Mutations in a nanobody against the chemotaxis protein CheW

The target was the chemotaxis protein CheW: MAQQHASKKKTAAEELTQVCSVRLGDTLYGIPIRHILEIVGGARTQQVPLAPEFVGGLLHYRGDVLTTVSLRRVLDMPLNLATQDLLVIEHPAGCFGLLVDRVMEVRTVSSADFEPNPSTVSKQRNGLFAGAYKLDGGLMVMLNPGCLEPMRQAMACE

The starting nanobody was: QVQLVETGGGLVQAGGSLRLSCAASGSTSSINAMGWFRQAPGKEREFVATIFLEFGLKYYADSVKGRFTISRDNGKNMVYLQMHSLKPEDTAIYYCAADSSNLLPPGDDLDYWGQGTQVTVSS

Predicted starting complex, target first:
């Protein structure tokens, strides 16, 4: 060789994302933490009579009143009696609460472990699902939290 | 190596307010989250609050939610704990801690700890 071996680094870069994992029944879901302002364990909501099924009630949050969305009802799952955990989701239309069975952890996932939706899943629930990450114990199904915004959910019911 | 220094502790009457500060220095680019733990005399150290630095996700222990607010200033590598409506039960040494904890709440095995600052709430 007339010159040194040029060390060429691979240009492919792994993309890392911090995700809050939550459980709903036996399924693990993920929401990127860039959308989440606060986690509230054991949230207590004020029920709203005659509200649409997806509404989990109202939450008093640091001087404001937030509409909450029940992820179980969005996914057509039965409600349970256990106290739910809540994520305060930031959205251009205003903050709302997302009720889940339990918040688990914040973890970093790699694009190398990402699996896109099958085409039939991509259309489900107005684009709620954003693919999945492979984890040691199974899949974490990613959610598009904008699809959970209360006005967006009200339109989907019509 | 990261060094954490707490300030702002002191004596306050019940119902009062206090603001703690934690300054991080050293190799801080690898820190994902910073938070507060506290230890009262004769008790185990307990989680208080954490904030994830990139996007500001916050999580609080049940005993302090609604009364305490954690915040950050990433430009200064600072994290703050604003405490309101203080109770005698809040009396403890408050420790700043940092690392990439996965758990919610985080365990007490974080990589970096401050020396602690005393908060005393008199009745």

Nothing here was measured; every structure and every effect on binding is a computed prediction.

The first mutant carried Y59Q in the binder's CDR2, and predicted binding went sharply down against the starting design. Tyr59 had rested on target Ile39, whereas the glutamine mutant could not be placed on CheW with confidence. A flexible polar amide was probably a poor substitute for an aromatic ring over that aliphatic side chain.

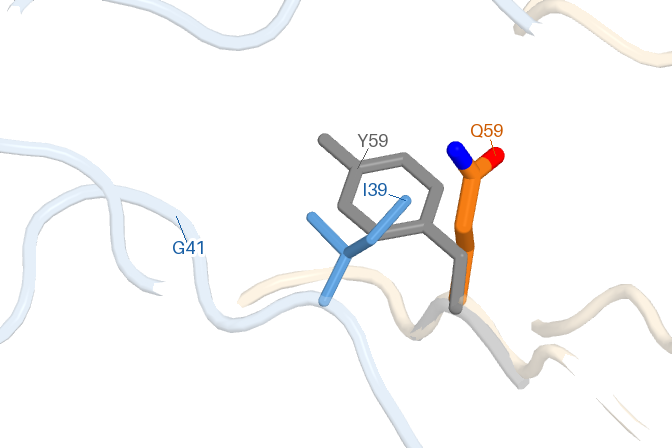
Y59Q near target Ile39 and Gly41, with the old side chain in gray, the new one in orange and target residues in blue. Only one of the repeated predictions is pictured each time, with dashes for its possible hydrogen bonds; only those that persist from model to model count as bonds in the text.

What L57V did to predicted binding was weaken it greatly. Binder Leu57, also in CDR2, had sat among target Ile33, Ile36, Glu38 and Ile39, and with valine no reliable complex emerged. Valine is hydrophobic too, but it is shorter and branches closer to the backbone, so it may have failed to reach into this cluster of isoleucines.

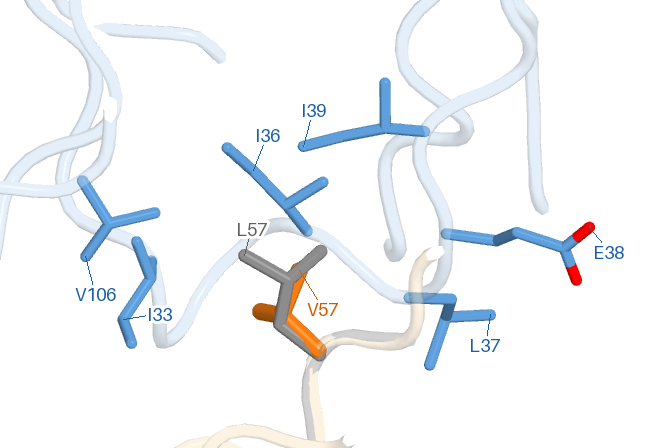
L57V among target Ile33, Ile36, Leu37, Glu38, Ile39 and Val106.

With F55Q and Y59H together, the modelled affinity fell steeply. In CDR2, Phe55 had leaned on target Ile33 and Arg34, and Tyr59 on target Ile39. The double mutant's placement was uncertain. Both side chains became more polar, but their effects could not be separated.

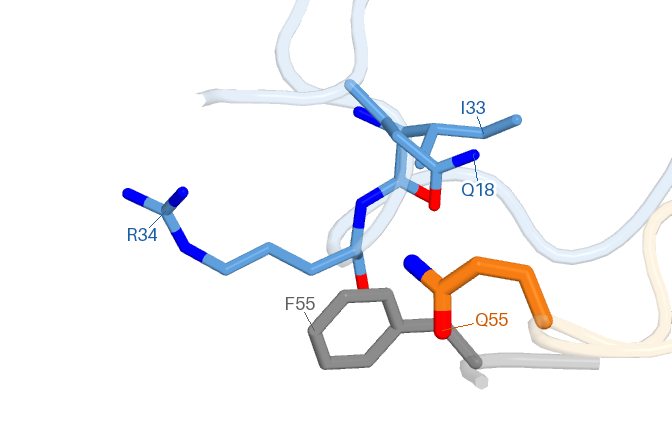
F55Q beside target Gln18, Ile33 and Arg34.

L104G, in CDR3, left the nanobody a much weaker binder in the prediction. Leu104 had lain against target Glu105 and Val106, and without it there was no convincing binding mode. Glycine removes the packing surface and loosens the backbone, either of which could have been costly.

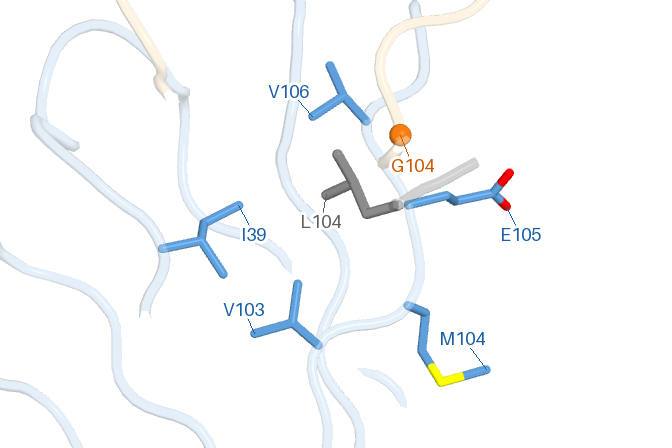
L104G with target Ile39 and Val103 through Val106.

F52G likewise sent computed binding far below that of the incumbent, still the starting design. The CDR2 ring had covered target Ile33 and Val106, and the glycine mutant found no well-defined seat. Deleting the side chain presumably left a gap over this nonpolar patch.

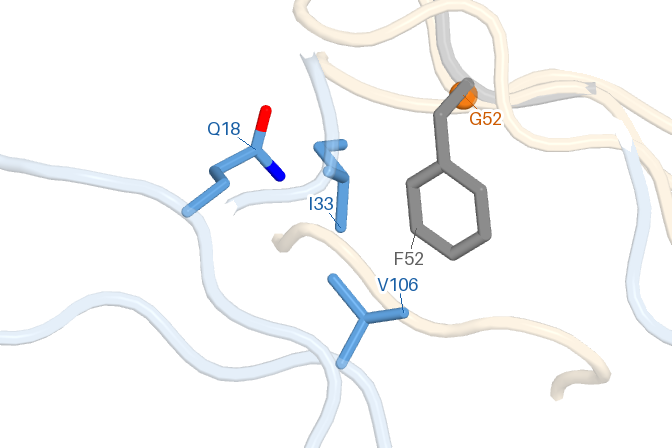
F52G near target Gln18, Ile33 and Val106.

The predicted effect of K58F was to weaken binding severely. Lys58 in CDR2 had made main-chain hydrogen bonds with the backbone of target Leu37 and Ile39; the mutant gave no trustworthy pose. Phenylalanine has the same backbone groups, so those contacts alone did not explain the loss.

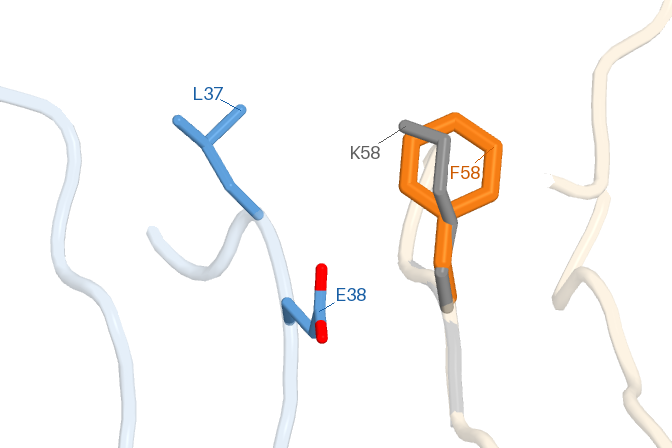
K58F alongside target Leu37 and Glu38.

With F55D and K58N, the expected affinity dropped a long way. The pair removed the binder's ring from target Ile33 and Arg34 and changed the residue whose backbone paired with target Leu37 and Ile39. No dependable complex remained to inspect, and either mutation could have been responsible.

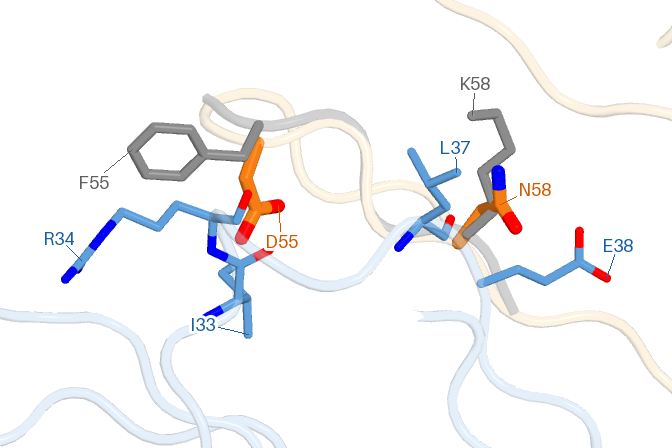
F55D and K58N with target Ile33, Arg34, Leu37 and Glu38.

G56N made the nanobody a stronger predicted binder, and this mutant became the incumbent. Gly56 in CDR2 had only grazed target Leu37, and Asn56 held no steady contact, but the pose shifted. Binder Phe55 left target Arg34 and picked up Gln18, Val106 and Arg107, while binder Phe52 and Leu57 both came off target Ile33. The benefit therefore looked indirect, perhaps because asparagine favored a different shape of the loop.

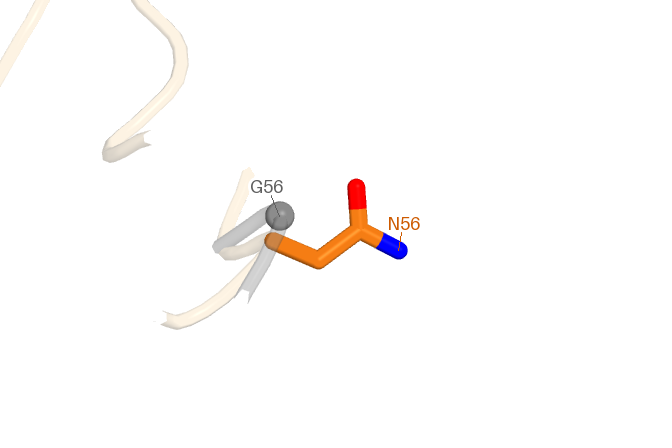
G56N, with no target residue near enough to be drawn.

N102Q in CDR3 brought predicted binding down relative to the new incumbent. Asn102 and Gln102 both packed against target Val106 and hydrogen-bonded to it backbone to backbone. The contacts thus offered no explanation for the cost of the extra methylene.

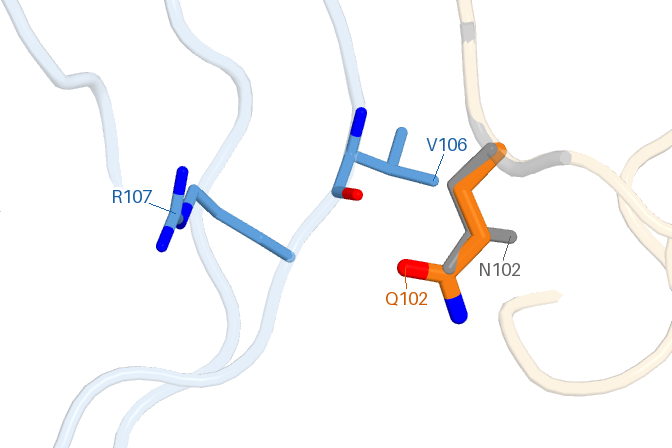
N102Q next to target Val106 and Arg107.

What F55E did to modelled binding was strengthen it, and it was carried forward with G56N. Glu55 kept the ring's packing against target Gln18, Ile33 and Val106, though not Arg107. Meanwhile binder Leu57 regained target Ile33, and binder Asn102 added a hydrogen bond to the backbone of target Val106. Glutamate's methylenes apparently supplied enough packing, and its slimmer shape may have let the neighbors settle. No salt bridge appeared that would credit the charge.

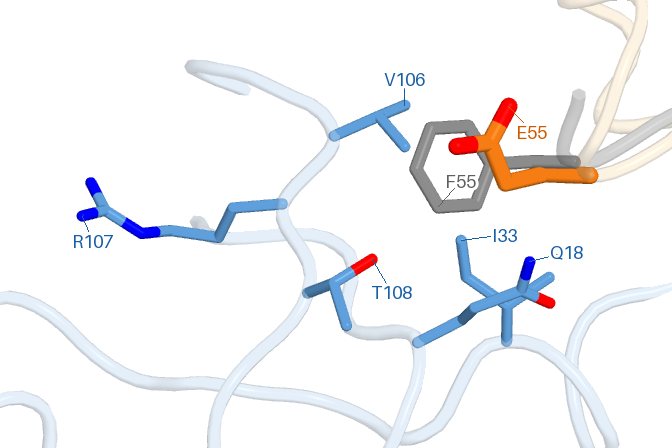
F55E amid target Gln18, Ile33, Val106, Arg107 and Thr108.

With E55Y, the computed affinity stayed about where it was, and the incumbent kept Glu55. Tyrosine retained the contacts with target Gln18, Ile33 and Val106, reached Arg107, and hydrogen-bonded to Thr108, including its backbone. Binder Leu104 also gained target Met104. These additions brought no net benefit, possibly because the new hydrogen bonds merely replaced bonds to water.

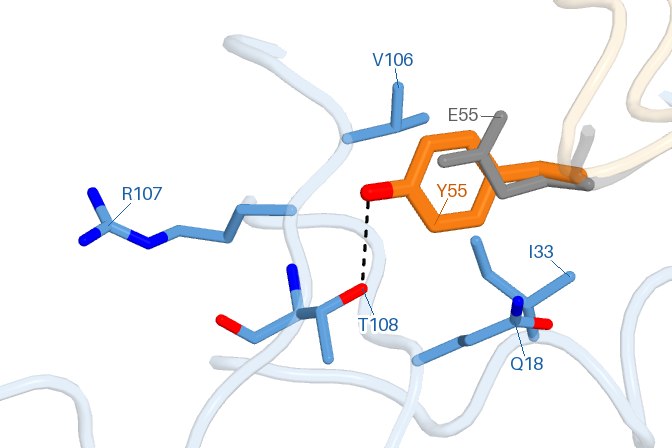
E55Y amid target Gln18, Ile33, Val106, Arg107 and Thr108.

L57W left a far weaker binder, as modelled. In the incumbent, Leu57 had nestled against target Cys20, Ile33, Ile36 and Ile39, but the tryptophan mutant had no clear docking position. The indole was probably too large. Taken with the valine result, this suggested a site that selected for size and shape as well as hydrophobicity.

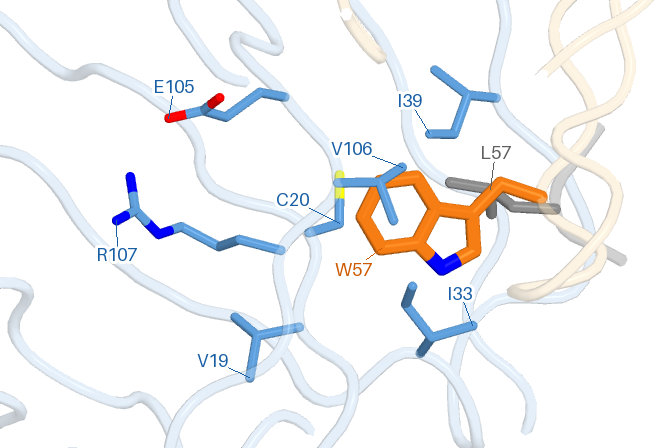
L57W with nearby target residues including Cys20, Ile33, Ile39 and Val106.

P105T in CDR3 took predicted binding down steeply from the incumbent. Pro105 had only brushed target Arg102 and Val103, and threonine made similarly glancing contact with these and Met104. Next door, binder Leu103 lost target Glu105, while binder Leu104 gained target Met104 and Val106. Such modest changes hardly accounted for the loss; proline may have mattered mainly by holding the loop in shape.

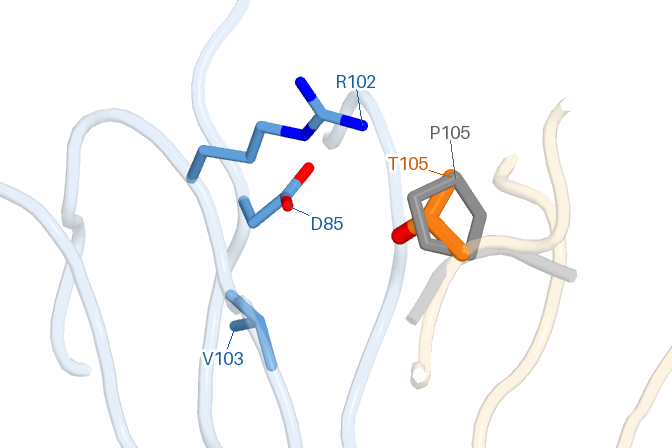
P105T near target Asp85, Arg102 and Val103.

Together, E55T and N102Y were predicted to weaken binding greatly. Binder Glu55 had touched target Gln18, Ile33 and Val106, and binder Asn102 had both packed against that valine and hydrogen-bonded to its backbone. The mutant could not be positioned reliably. Tyrosine may have crowded the backbone pairing, in keeping with the loss on lengthening Asn102 to glutamine, but the threonine could also have contributed.

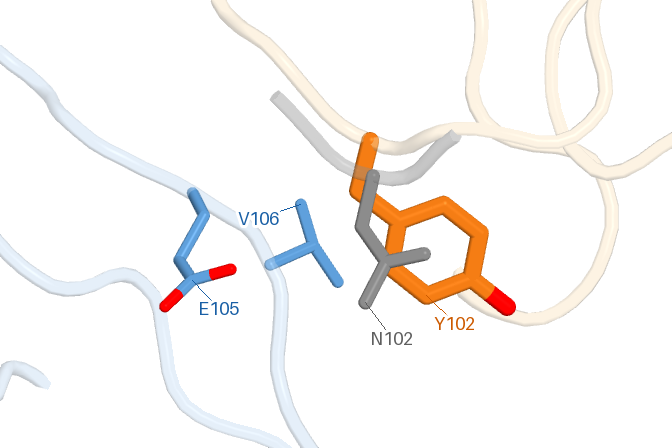
N102Y beside target Glu105 and Val106.

With A33N in CDR1 and F52L in CDR2, the predicted affinity rose, and both were kept. Binder position 33 had no persistent target contact before or after, and Leu52 lay against target Val106 as the phenylalanine had. Elsewhere, binder Tyr59 gained packing with target Val103, and binder Tyr60 a hydrogen bond to target Arg62. In exchange, the binder lost the packing of Glu55 on target Gln18 and of Leu57 on target Ile33, along with the hydrogen bond from Lys65 to the backbone of target Arg44. A smaller hydrophobe at 52 may have let the interface readjust, but neither mutation was tried alone.

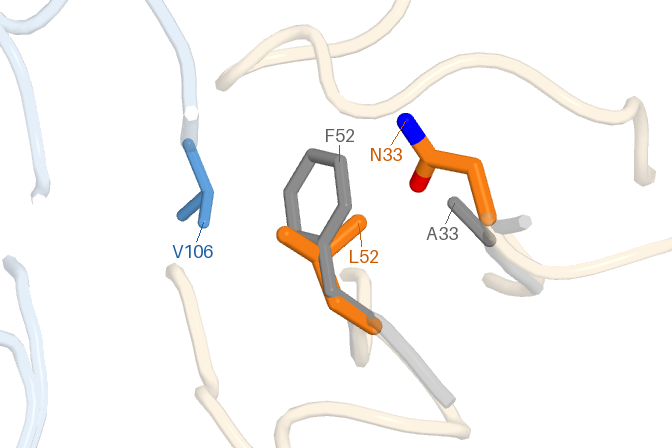
F52L and A33N, with target Val106.

The best design overall combined A33N, F52L, F55E and G56N, and was predicted to bind far better than the starting nanobody, in a confidently modelled complex.

Its sequence was: QVQLVETGGGLVQAGGSLRLSCAASGSTSSINNMGWFRQAPGKEREFVATILLEENLKYYADSVKGRFTISRDNGKNMVYLQMHSLKPEDTAIYYCAADSSNLLPPGDDLDYWGQGTQVTVSS

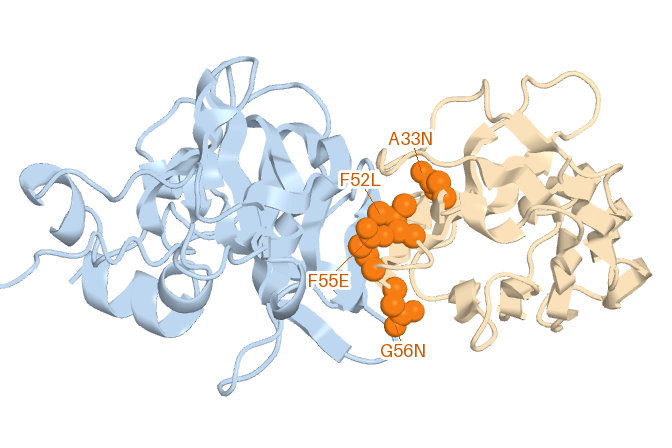
The whole final complex, with CheW in pale blue, the binder in pale orange and the side chains changed from the start as orange spheres.

What the predictions favored was a binder that paired its backbone with two CheW strands and covered the nonpolar side chains beside them. Binder Lys58, Tyr60 and Asp62 made main-chain hydrogen bonds along target Ile39 and Gly41, while binder Asn102 and Leu104 paired with target Val106 and Met104. The framework also held target Arg62 through Tyr60, Thr69 and the backbone of Phe68.

On the binder, the preferred side chains were leucine at 57 against target Ile36 and Ile39, tyrosine at 59 over target Ile39 and Val103, leucine at 104 against target Val103, and a hydrophobe such as leucine or phenylalanine at 52 against target Val106. Position 55 was more tolerant, with glutamate and tyrosine about equal and glutamate ahead of phenylalanine. Binder Asn56 and Pro105 were favored despite little direct contact, probably for loop shape, and Lys58 and Asn102 were best left alone. The changes to avoid, by these predictions, were glycine at 52 or 104, a smaller or much larger residue at 57, glutamine at 59 and a longer side chain at 102.